Substitutions in a nanobody modelled against a Kitasatospora DUF397 protein

The target is a DUF397 domain-containing protein from Kitasatospora.

Target sequence: MPTQIPAPGTDRATWHKARASSGTGGCVEVADFGDLVAVRDSKDLQRPPHLYPRNAWRDFTSRLRALGAVPFTTGQIQVTITADGTIALHDLIHHMAPHHYTAFEWDCFLDGVRSLEPELACA

Starting nanobody (both chains are numbered sequentially): QVQLVESGGGLVQSGDSLRLSCTASGRPFFLLNMGWYRQAPGKRRELVADISVYGKTNYADSVKGRFTISRDNTKDTVYLQMNSLKPEDTAVYYCNAFDVPTKEDYWGKGTQVTVSS

The two are predicted to dock like this:
Amino acid sequence: MPTQIPAPGTDRATWHKARASSGTGGCVEVADFGDLVAVRDSKDLQRPPHLYPRNAWRDFTSRLRALGAVPFTTGQIQVTITADGTIALHDLIHHMAPHHYTAFEWDCFLDGVRSLEPELACA
Amino acid sequence: QVQLVESGGGLVQSGDSLRLSCTASGRPFFLLNMGWYRQAPGKRRELVADISVYGKTNYADSVKGRFTISRDNTKDTVYLQMNSLKPEDTAVYYCNAFDVPTKEDYWGKGTQVTVSS
Repeated sequence: MPTQIPAPGTDRATWHKARASSGTGGCVEVADFGDLVAVRDSKDLQRPPHLYPRNAWRDFTSRLRALGAVPFTTGQIQVTITADGTIALHDLIHHMAPHHYTAFEWDCFLDGVRSLEPELACA
Repeated sequence: QVQLVESGGGLVQSGDSLRLSCTASGRPFFLLNMGWYRQAPGKRRELVADISVYGKTNYADSVKGRFTISRDNTKDTVYLQMNSLKPEDTAVYYCNAFDVPTKEDYWGKGTQVTVSS
């Protein structure tokens, strides 16, 4: 057996963000683990990622691309606009804490989804 | 390859509390269902508590109300808070990780908990 410890907290996930999300601040980040897709807010890494079935995330991003706007619900995934204009992403089945994105962060993600960046849809 | 390191075991008196910790490495912790099992001499290993990647908890009947499992994804650590300990809680306690995508189990080496009257 390998002895001891690669560095604690070694994140073997490959996180992808929209190309438009370059620079500072937070963004939607997506990691592909096969049957599961992890989604996080890069500015709040203490909040656990949401883990969606691959087909649920694919269907959500397809609906987002078609509508080009929020709010809506696709299966277990709901996206809403809060009173102060932030975007909240909800897992309706597992009751994980919602991710909150600024409108700018979300617009960058939407741009990536509408530009068919393949890592974001995990299709 | 998930490595698990338990700590926090020891010798305590009946009625005392003890907190076990288990730190995981080698895979993103948020993909791991985590659990604690125990094995007393001459007995089979039994589930004590587990906590899913979604935070859903499950407890053996013998520990409900006394033990609490929790996870801290920022420290890659699962905890077992054991209150109101009894001599029958004496066992080696093993950390378990189940990697949800690969469906593989991993086990720690165990930490001894001994409760004297």

All structures and changes in binding are computed, reflecting how a prediction rates each variant's interface rather than any measurement.

Step 1. The binder substitutions Val53 to Tyr, Lys56 to Glu and Pro101 to Leu together rank about level with the starting design, which remains the parent. In CDR2, Tyr53 keeps valine's contact with target Leu51 and adds a hydrogen bond to target His94, while Glu56 grazes target His95. In CDR3, Leu101 extends proline's contact with target Phe33 to Leu36. Binder Leu31 also gains target Leu51, but binder Tyr54 loses its packing and backbone hydrogen bond there, and binder Val100 leaves target Leu36. Gains and losses appear to cancel.

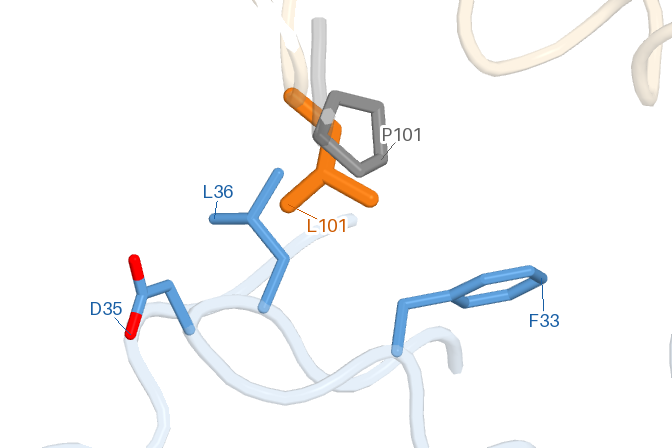
Pro101 to Leu beside target Phe33, Asp35 and Leu36, with the old side chain gray, the new one orange and target residues blue. These views use one predicted model apiece and draw its polar contacts as dashes; the discussion ignores those that don't recur across predictions.

Step 2. Tyr54 to Thr ranks far worse than the parent. The CDR2 tyrosine lies against target Leu51, His94 and Met96 and hydrogen bonds to the Leu51 backbone. With threonine, no reliable complex is predicted, probably because the short side chain cannot span the surface covered by the ring.

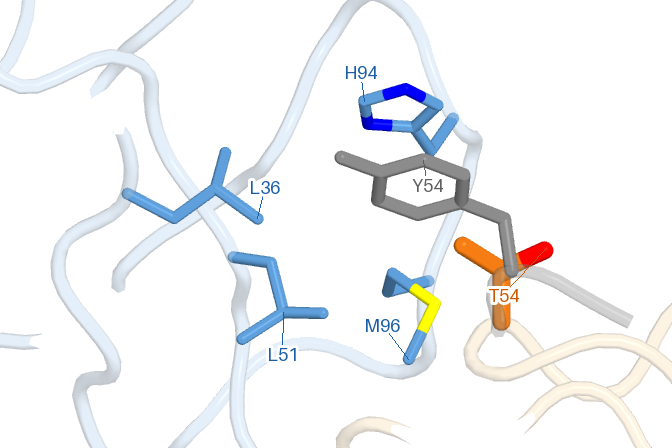
Tyr54 to Thr with target Leu36, Leu51, His94 and Met96.

Step 3. Combining Gly26 to Tyr, Pro28 to Ser and Val53 to Leu gives a variant that underperforms badly in silico. In the parent's CDR1, Gly26 only brushes target Arg12 and Pro28 rests on target Arg12 and Phe33; in CDR2, Val53 meets target Leu51. The variant cannot be placed with confidence. Losing the rigid, nonpolar proline may matter, but the three effects cannot be separated.

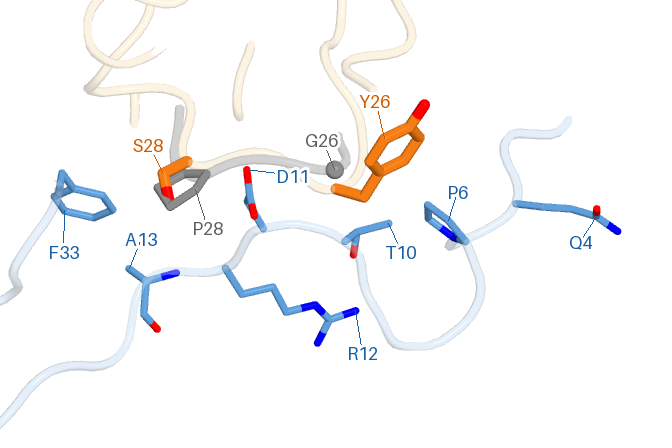
Pro28 to Ser and Gly26 to Tyr near target Thr10, Asp11, Arg12 and Phe33.

Step 4. With Val53 to Glu, the design ranks much worse. Valine makes a nonpolar contact with target Leu51, whereas the glutamate variant has no dependable pose. Since tyrosine is accommodated here in step 1, the likely difficulty is charge against a leucine, more than added size.

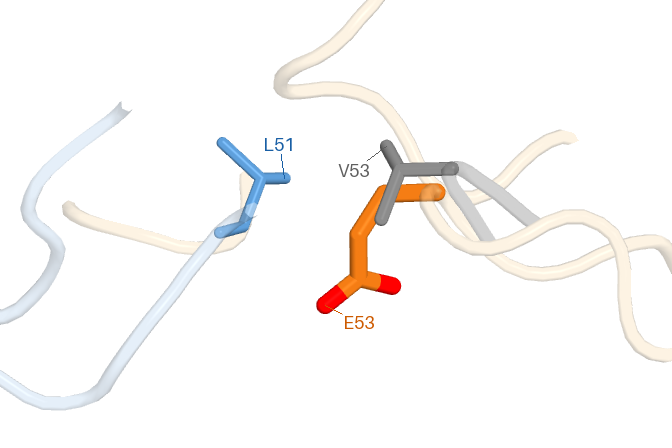
Val53 to Glu next to target Leu51.

Step 5. Phe30 to Pro underperforms the parent by a wide margin. This CDR1 phenylalanine sits among target Trp15, Phe33, Ala38, Pro49 and Leu51, a largely hydrophobic site well suited to an aromatic ring. Proline yields no credible docking. It presumably leaves much of the site empty and may also distort the loop.

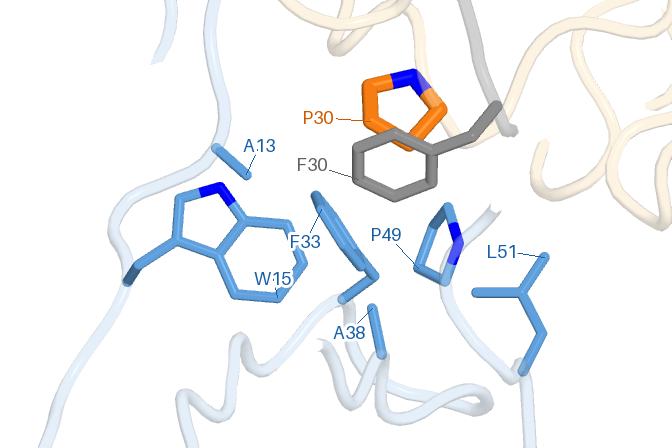
Phe30 to Pro amid target Trp15, Phe33, Ala38, Pro49 and Leu51.

Step 6. Gly26 to Glu leaves the ranking essentially unchanged and is not carried forward. Like the glycine, the glutamate makes only glancing contact with target Arg12. Although the charges are complementary, no salt bridge appears in the model.

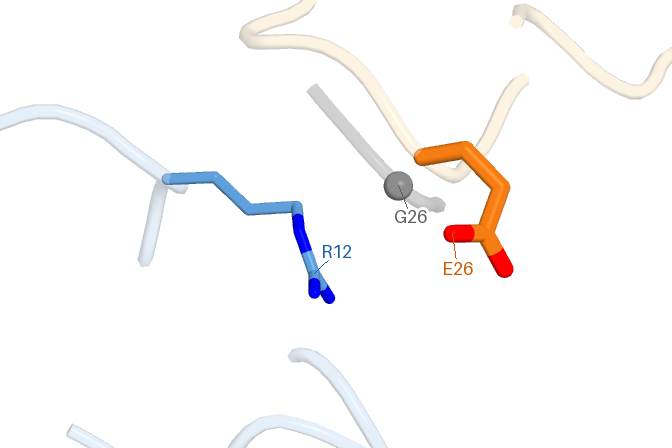
Gly26 to Glu near target Arg12.

Step 7. Changing Leu31 to Gln produces a design that ranks far worse. The CDR1 leucine leans on target Phe33, and with glutamine the complex is no longer predicted reliably. The side chains are similar in size, which suggests that a polar amide is a poor partner for this aromatic surface.

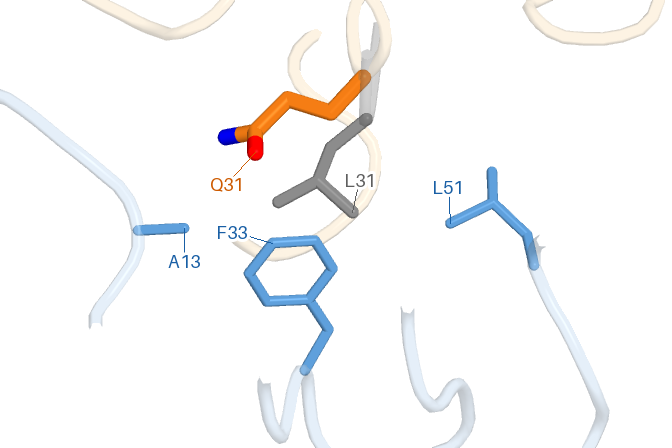
Leu31 to Gln with target Ala13, Phe33 and Leu51.

Step 8. Gly26 to Asn, Pro28 to Asp and Phe30 to Ser jointly underperform by a large margin. The variant has no trustworthy pose. Polar groups replace both the proline against target Arg12 and Phe33 and the ring in the hydrophobic site around target Trp15. Given step 5, removing binder Phe30 could be enough, although it is not isolated here.

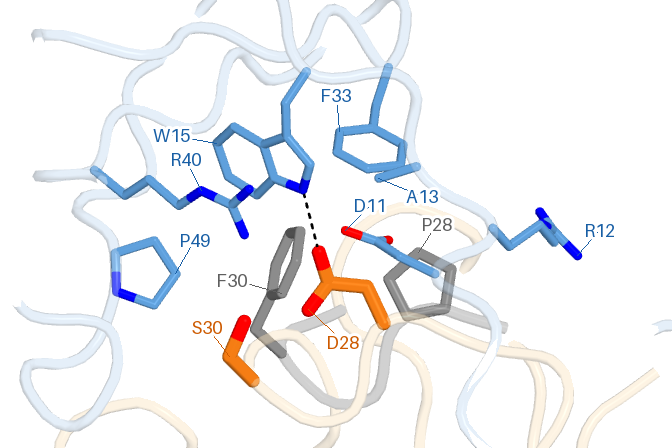
Pro28 to Asp and Phe30 to Ser near target Arg12, Trp15, Phe33 and Pro49.

Step 9. A variant with Pro28 to Gln, Tyr54 to Thr and Val100 to Phe ranks much worse than the parent. All three original residues touch the target, including CDR3 Val100 at target Leu36, and no convincing complex remains. Thr54 has this effect alone in step 2, so little can be learned about the other substitutions beyond their failure to rescue it.

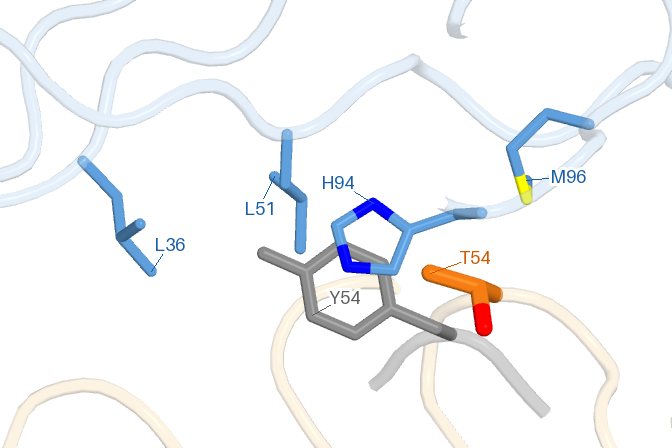
Tyr54 to Thr beside target Leu36, Leu51, His94 and Met96.

Step 10. Gly26 to Ala, Leu31 to Ile and Pro101 to Met together rank worse. Ala26 skims target Thr10 instead of Arg12, Ile31 retains target Phe33, and Met101 reaches past target Phe33 to Asp35 and Leu36. The binder shifts, losing the hydrogen bond from its Tyr54 to the target Leu51 backbone and the contact of its Val100 with target Leu36. Step 1 shares these losses without a penalty, so they do not fully explain the decline.

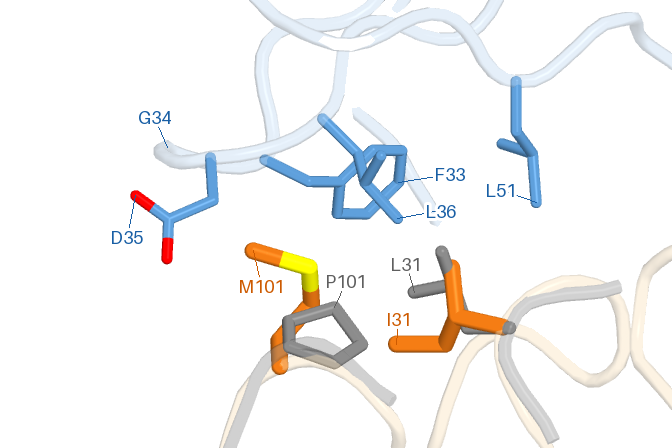
Pro101 to Met and Leu31 to Ile with target Phe33, Asp35, Leu36 and Leu51.

Step 11. Introducing Gly26 to Lys, Tyr54 to Glu and Pro101 to Arg makes the design underperform heavily in silico. No pose is predicted with confidence. Charges replace the tyrosine against target Leu51, His94 and Met96 and the proline against target Phe33, while the lysine falls near the like-charged target Arg12. Loss of the ring is a plausible cause, in line with step 2, but any of the three may contribute.

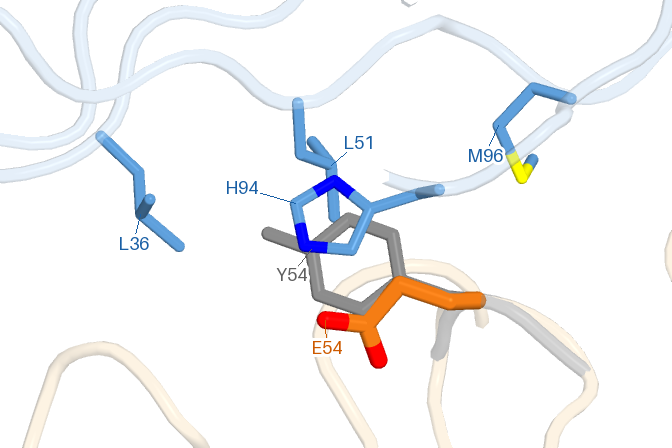
Tyr54 to Glu, laid onto the parent's pose, with target Leu36, Leu51, His94 and Met96.

Step 12. Gly55 to Leu outperforms the parent in silico and takes its place. The CDR2 glycine has no consistent target contact, whereas leucine packs against target Met96. Leucine and methionine are compatible nonpolar partners, and the gain probably comes from extending the patch already covered by binder Tyr54.

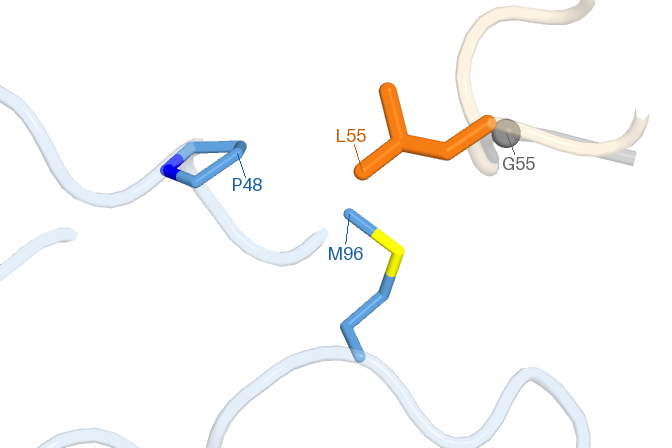
Gly55 to Leu beside target Pro48 and Met96.

Step 13. Gly26 to Ile ranks better than the Leu55 parent and is carried forward. Glycine makes no stable contact in that parent, and isoleucine itself only grazes target Arg12. The pose adjusts, however: binder Ser25 forms a backbone-to-backbone hydrogen bond with target Gly9, and binder Arg27 settles on target Gly9 and Thr10, while binder Pro28 leaves target Ala13. The benefit seems indirect, perhaps because a β-branched residue restricts the backbone to a shape that suits the target's N-terminal loop.

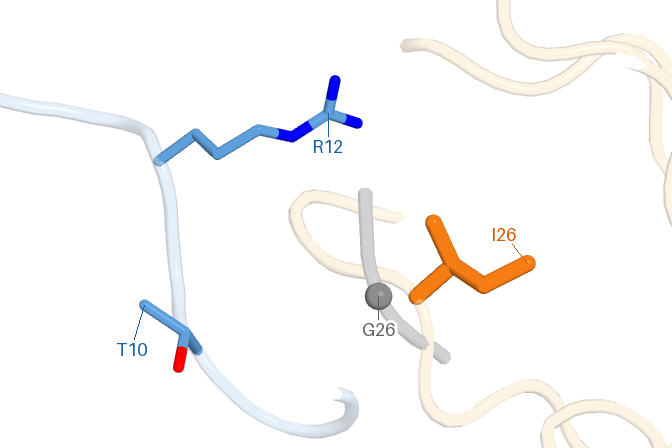
Gly26 to Ile near target Thr10 and Arg12.

Step 14. Replacing Phe30 with Met ranks far worse than the parent. Methionine still meets target Trp15, Phe33 and Pro49 but misses Ala38 and Leu51. The binder moves, and its Arg27 loses target Gly9. Hydrophobicity alone appears insufficient, since a slender, flexible chain does not fill the site as the flat ring does.

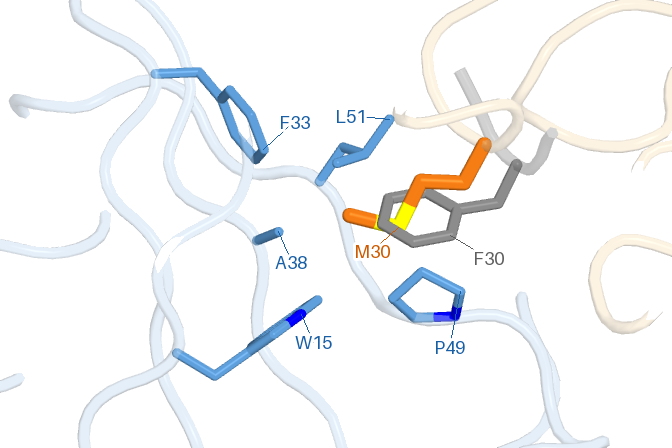
Phe30 to Met among target Trp15, Phe33, Ala38, Pro49 and Leu51.

Step 15. Phe30 to Asp, Leu55 to Gly and Pro101 to Thr in combination underperform severely. The variant has no reliable placement on the target. It brings a charge to the hydrophobic site around target Trp15, gives up the contact with target Met96 gained in step 12, and replaces a proline that now only brushes target Phe33. Earlier single substitutions suggest that the first two changes are both costly.

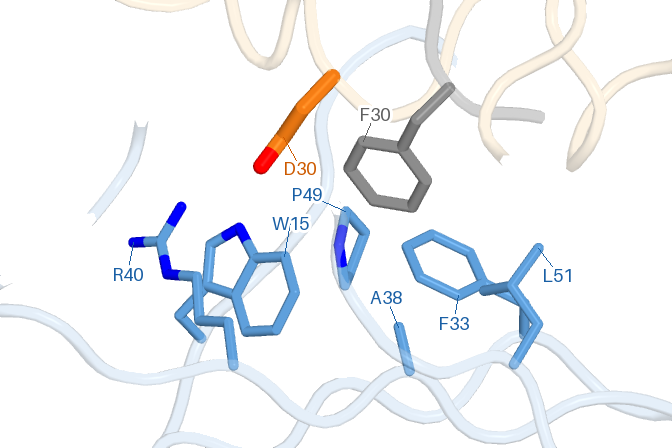
Phe30 to Asp with target Trp15, Phe33, Ala38, Arg40, Pro49 and Leu51.

Step 16. With Pro28 to Trp, Leu31 to Ser and Pro101 to Arg, the design ranks much worse. Trp28 contacts target Ala13, Trp15 and Phe33 but gives up Arg12. Ser31 scarcely reaches target Phe33, where leucine engages both Phe33 and Leu51. Arg101 packs against target Phe33 and forms a salt bridge with target Asp11. The pose shifts, and binder Ser25 and Arg27 lose the contacts gained in step 13. The new interactions apparently do not make up for these losses.

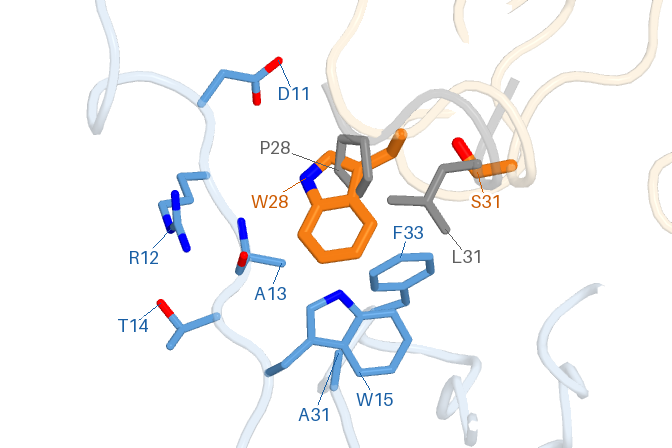
Pro28 to Trp and Leu31 to Ser near target Arg12, Ala13, Trp15 and Phe33.

Step 17. Lys56 to Glu, Pro101 to Val and Glu104 to Thr together outperform the parent, and all three are retained. Val101 packs against target Phe33, which the proline only skims. Glu56 lightly touches target His94, where lysine has no regular contact, and CDR3 Thr104 drops glutamate's marginal contact with target Ile5. Closer nonpolar packing on target Phe33 is a reasonable explanation, but no variant isolates it.

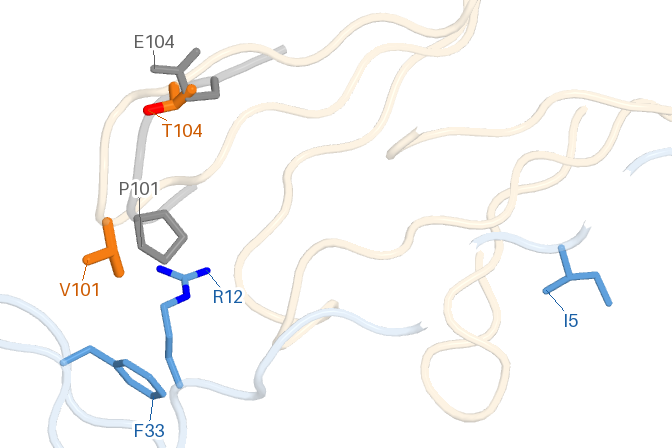
Pro101 to Val and Glu104 to Thr with target Ile5, Arg12 and Phe33.

Step 18. Pro28 to Ala ranks worse than the updated parent. Alanine keeps proline's contact with target Arg12 but not with Phe33. Binder Arg27 gains target Arg12, while the backbone hydrogen bond between binder Ser25 and target Gly9 disappears. Proline probably both supplies nonpolar surface and holds CDR1 in shape.

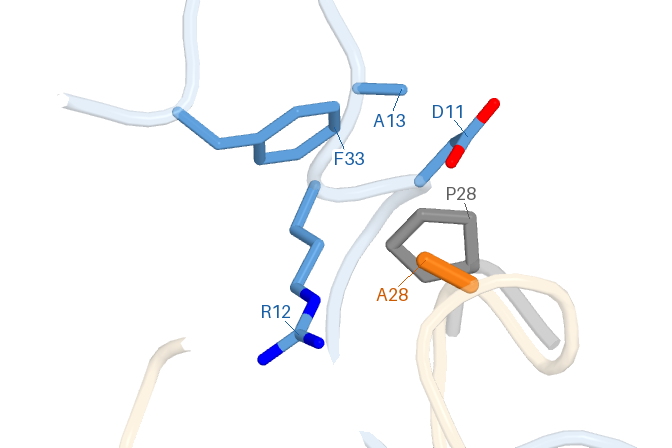
Pro28 to Ala beside target Asp11, Arg12, Ala13 and Phe33.

Step 19. Phe30 to Leu underperforms the parent by a large margin. Like methionine, leucine keeps target Trp15, Phe33 and Pro49 and loses Ala38 and Leu51. The pose changes, separating binder Ser25 and Arg27 from their partners at target Gly9 and Thr10. Incomplete filling of this site appears to unsettle the neighbouring part of CDR1.

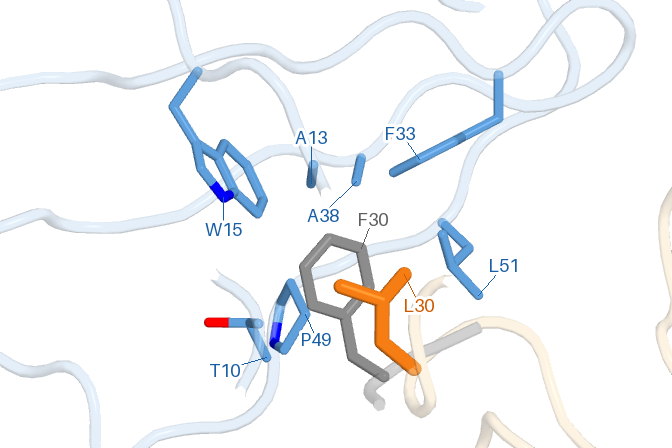
Phe30 to Leu among target Trp15, Phe33, Ala38, Pro49 and Leu51.

The best design overall is that of step 17, carrying Gly26 to Ile, Gly55 to Leu, Lys56 to Glu, Pro101 to Val and Glu104 to Thr. It ranks far better than the starting nanobody, and its interface is predicted with confidence.

Final sequence: QVQLVESGGGLVQSGDSLRLSCTASIRPFFLLNMGWYRQAPGKRRELVADISVYLETNYADSVKGRFTISRDNTKDTVYLQMNSLKPEDTAVYYCNAFDVVTKTDYWGKGTQVTVSS

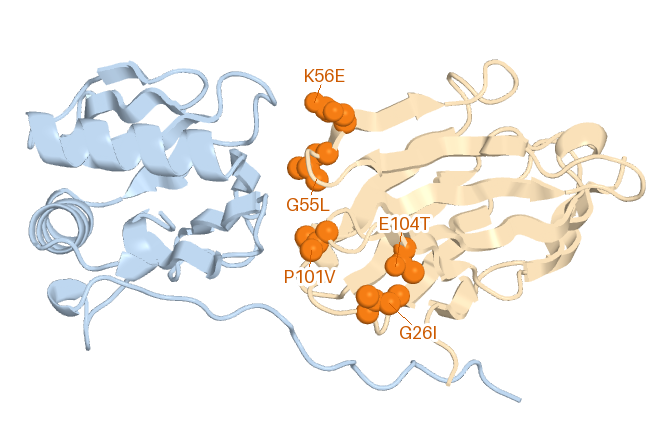
The whole final complex, with the target pale blue, the binder pale orange and side chains that differ from the start as orange spheres.

The predictions favor a binder that covers the target's hydrophobic surface with closely fitting side chains. Binder position 30 calls for phenylalanine among target Trp15, Phe33, Ala38, Pro49 and Leu51, and even methionine or leucine is predicted to bind far less well. Around it, binder Pro28, Leu31 and Val101 provide nonpolar contact with target Phe33. CDR2 is best served by an uncharged residue at 53 against target Leu51, tyrosine at 54 across target Leu51, His94 and Met96, and leucine at 55 against target Pro48 and Met96. The tyrosine's packing persists in the final model, whereas its hydrogen bond does not.

The models also favor isoleucine at binder position 26, which seems to help binder Ser25 and Arg27 lie along target Pro8 to Arg12. In the final complex, framework Val5, Ser7 and Thr23 extend the interface to target Thr3 and Pro6, and binder Asp99 forms a salt bridge with target Arg12, although none of these binder positions is tested. The changes to avoid are replacing the rings at binder positions 28, 30 and 54 with smaller side chains, placing a polar group at 31 or a charge at 53, and adding contacts at the cost of displacing CDR1.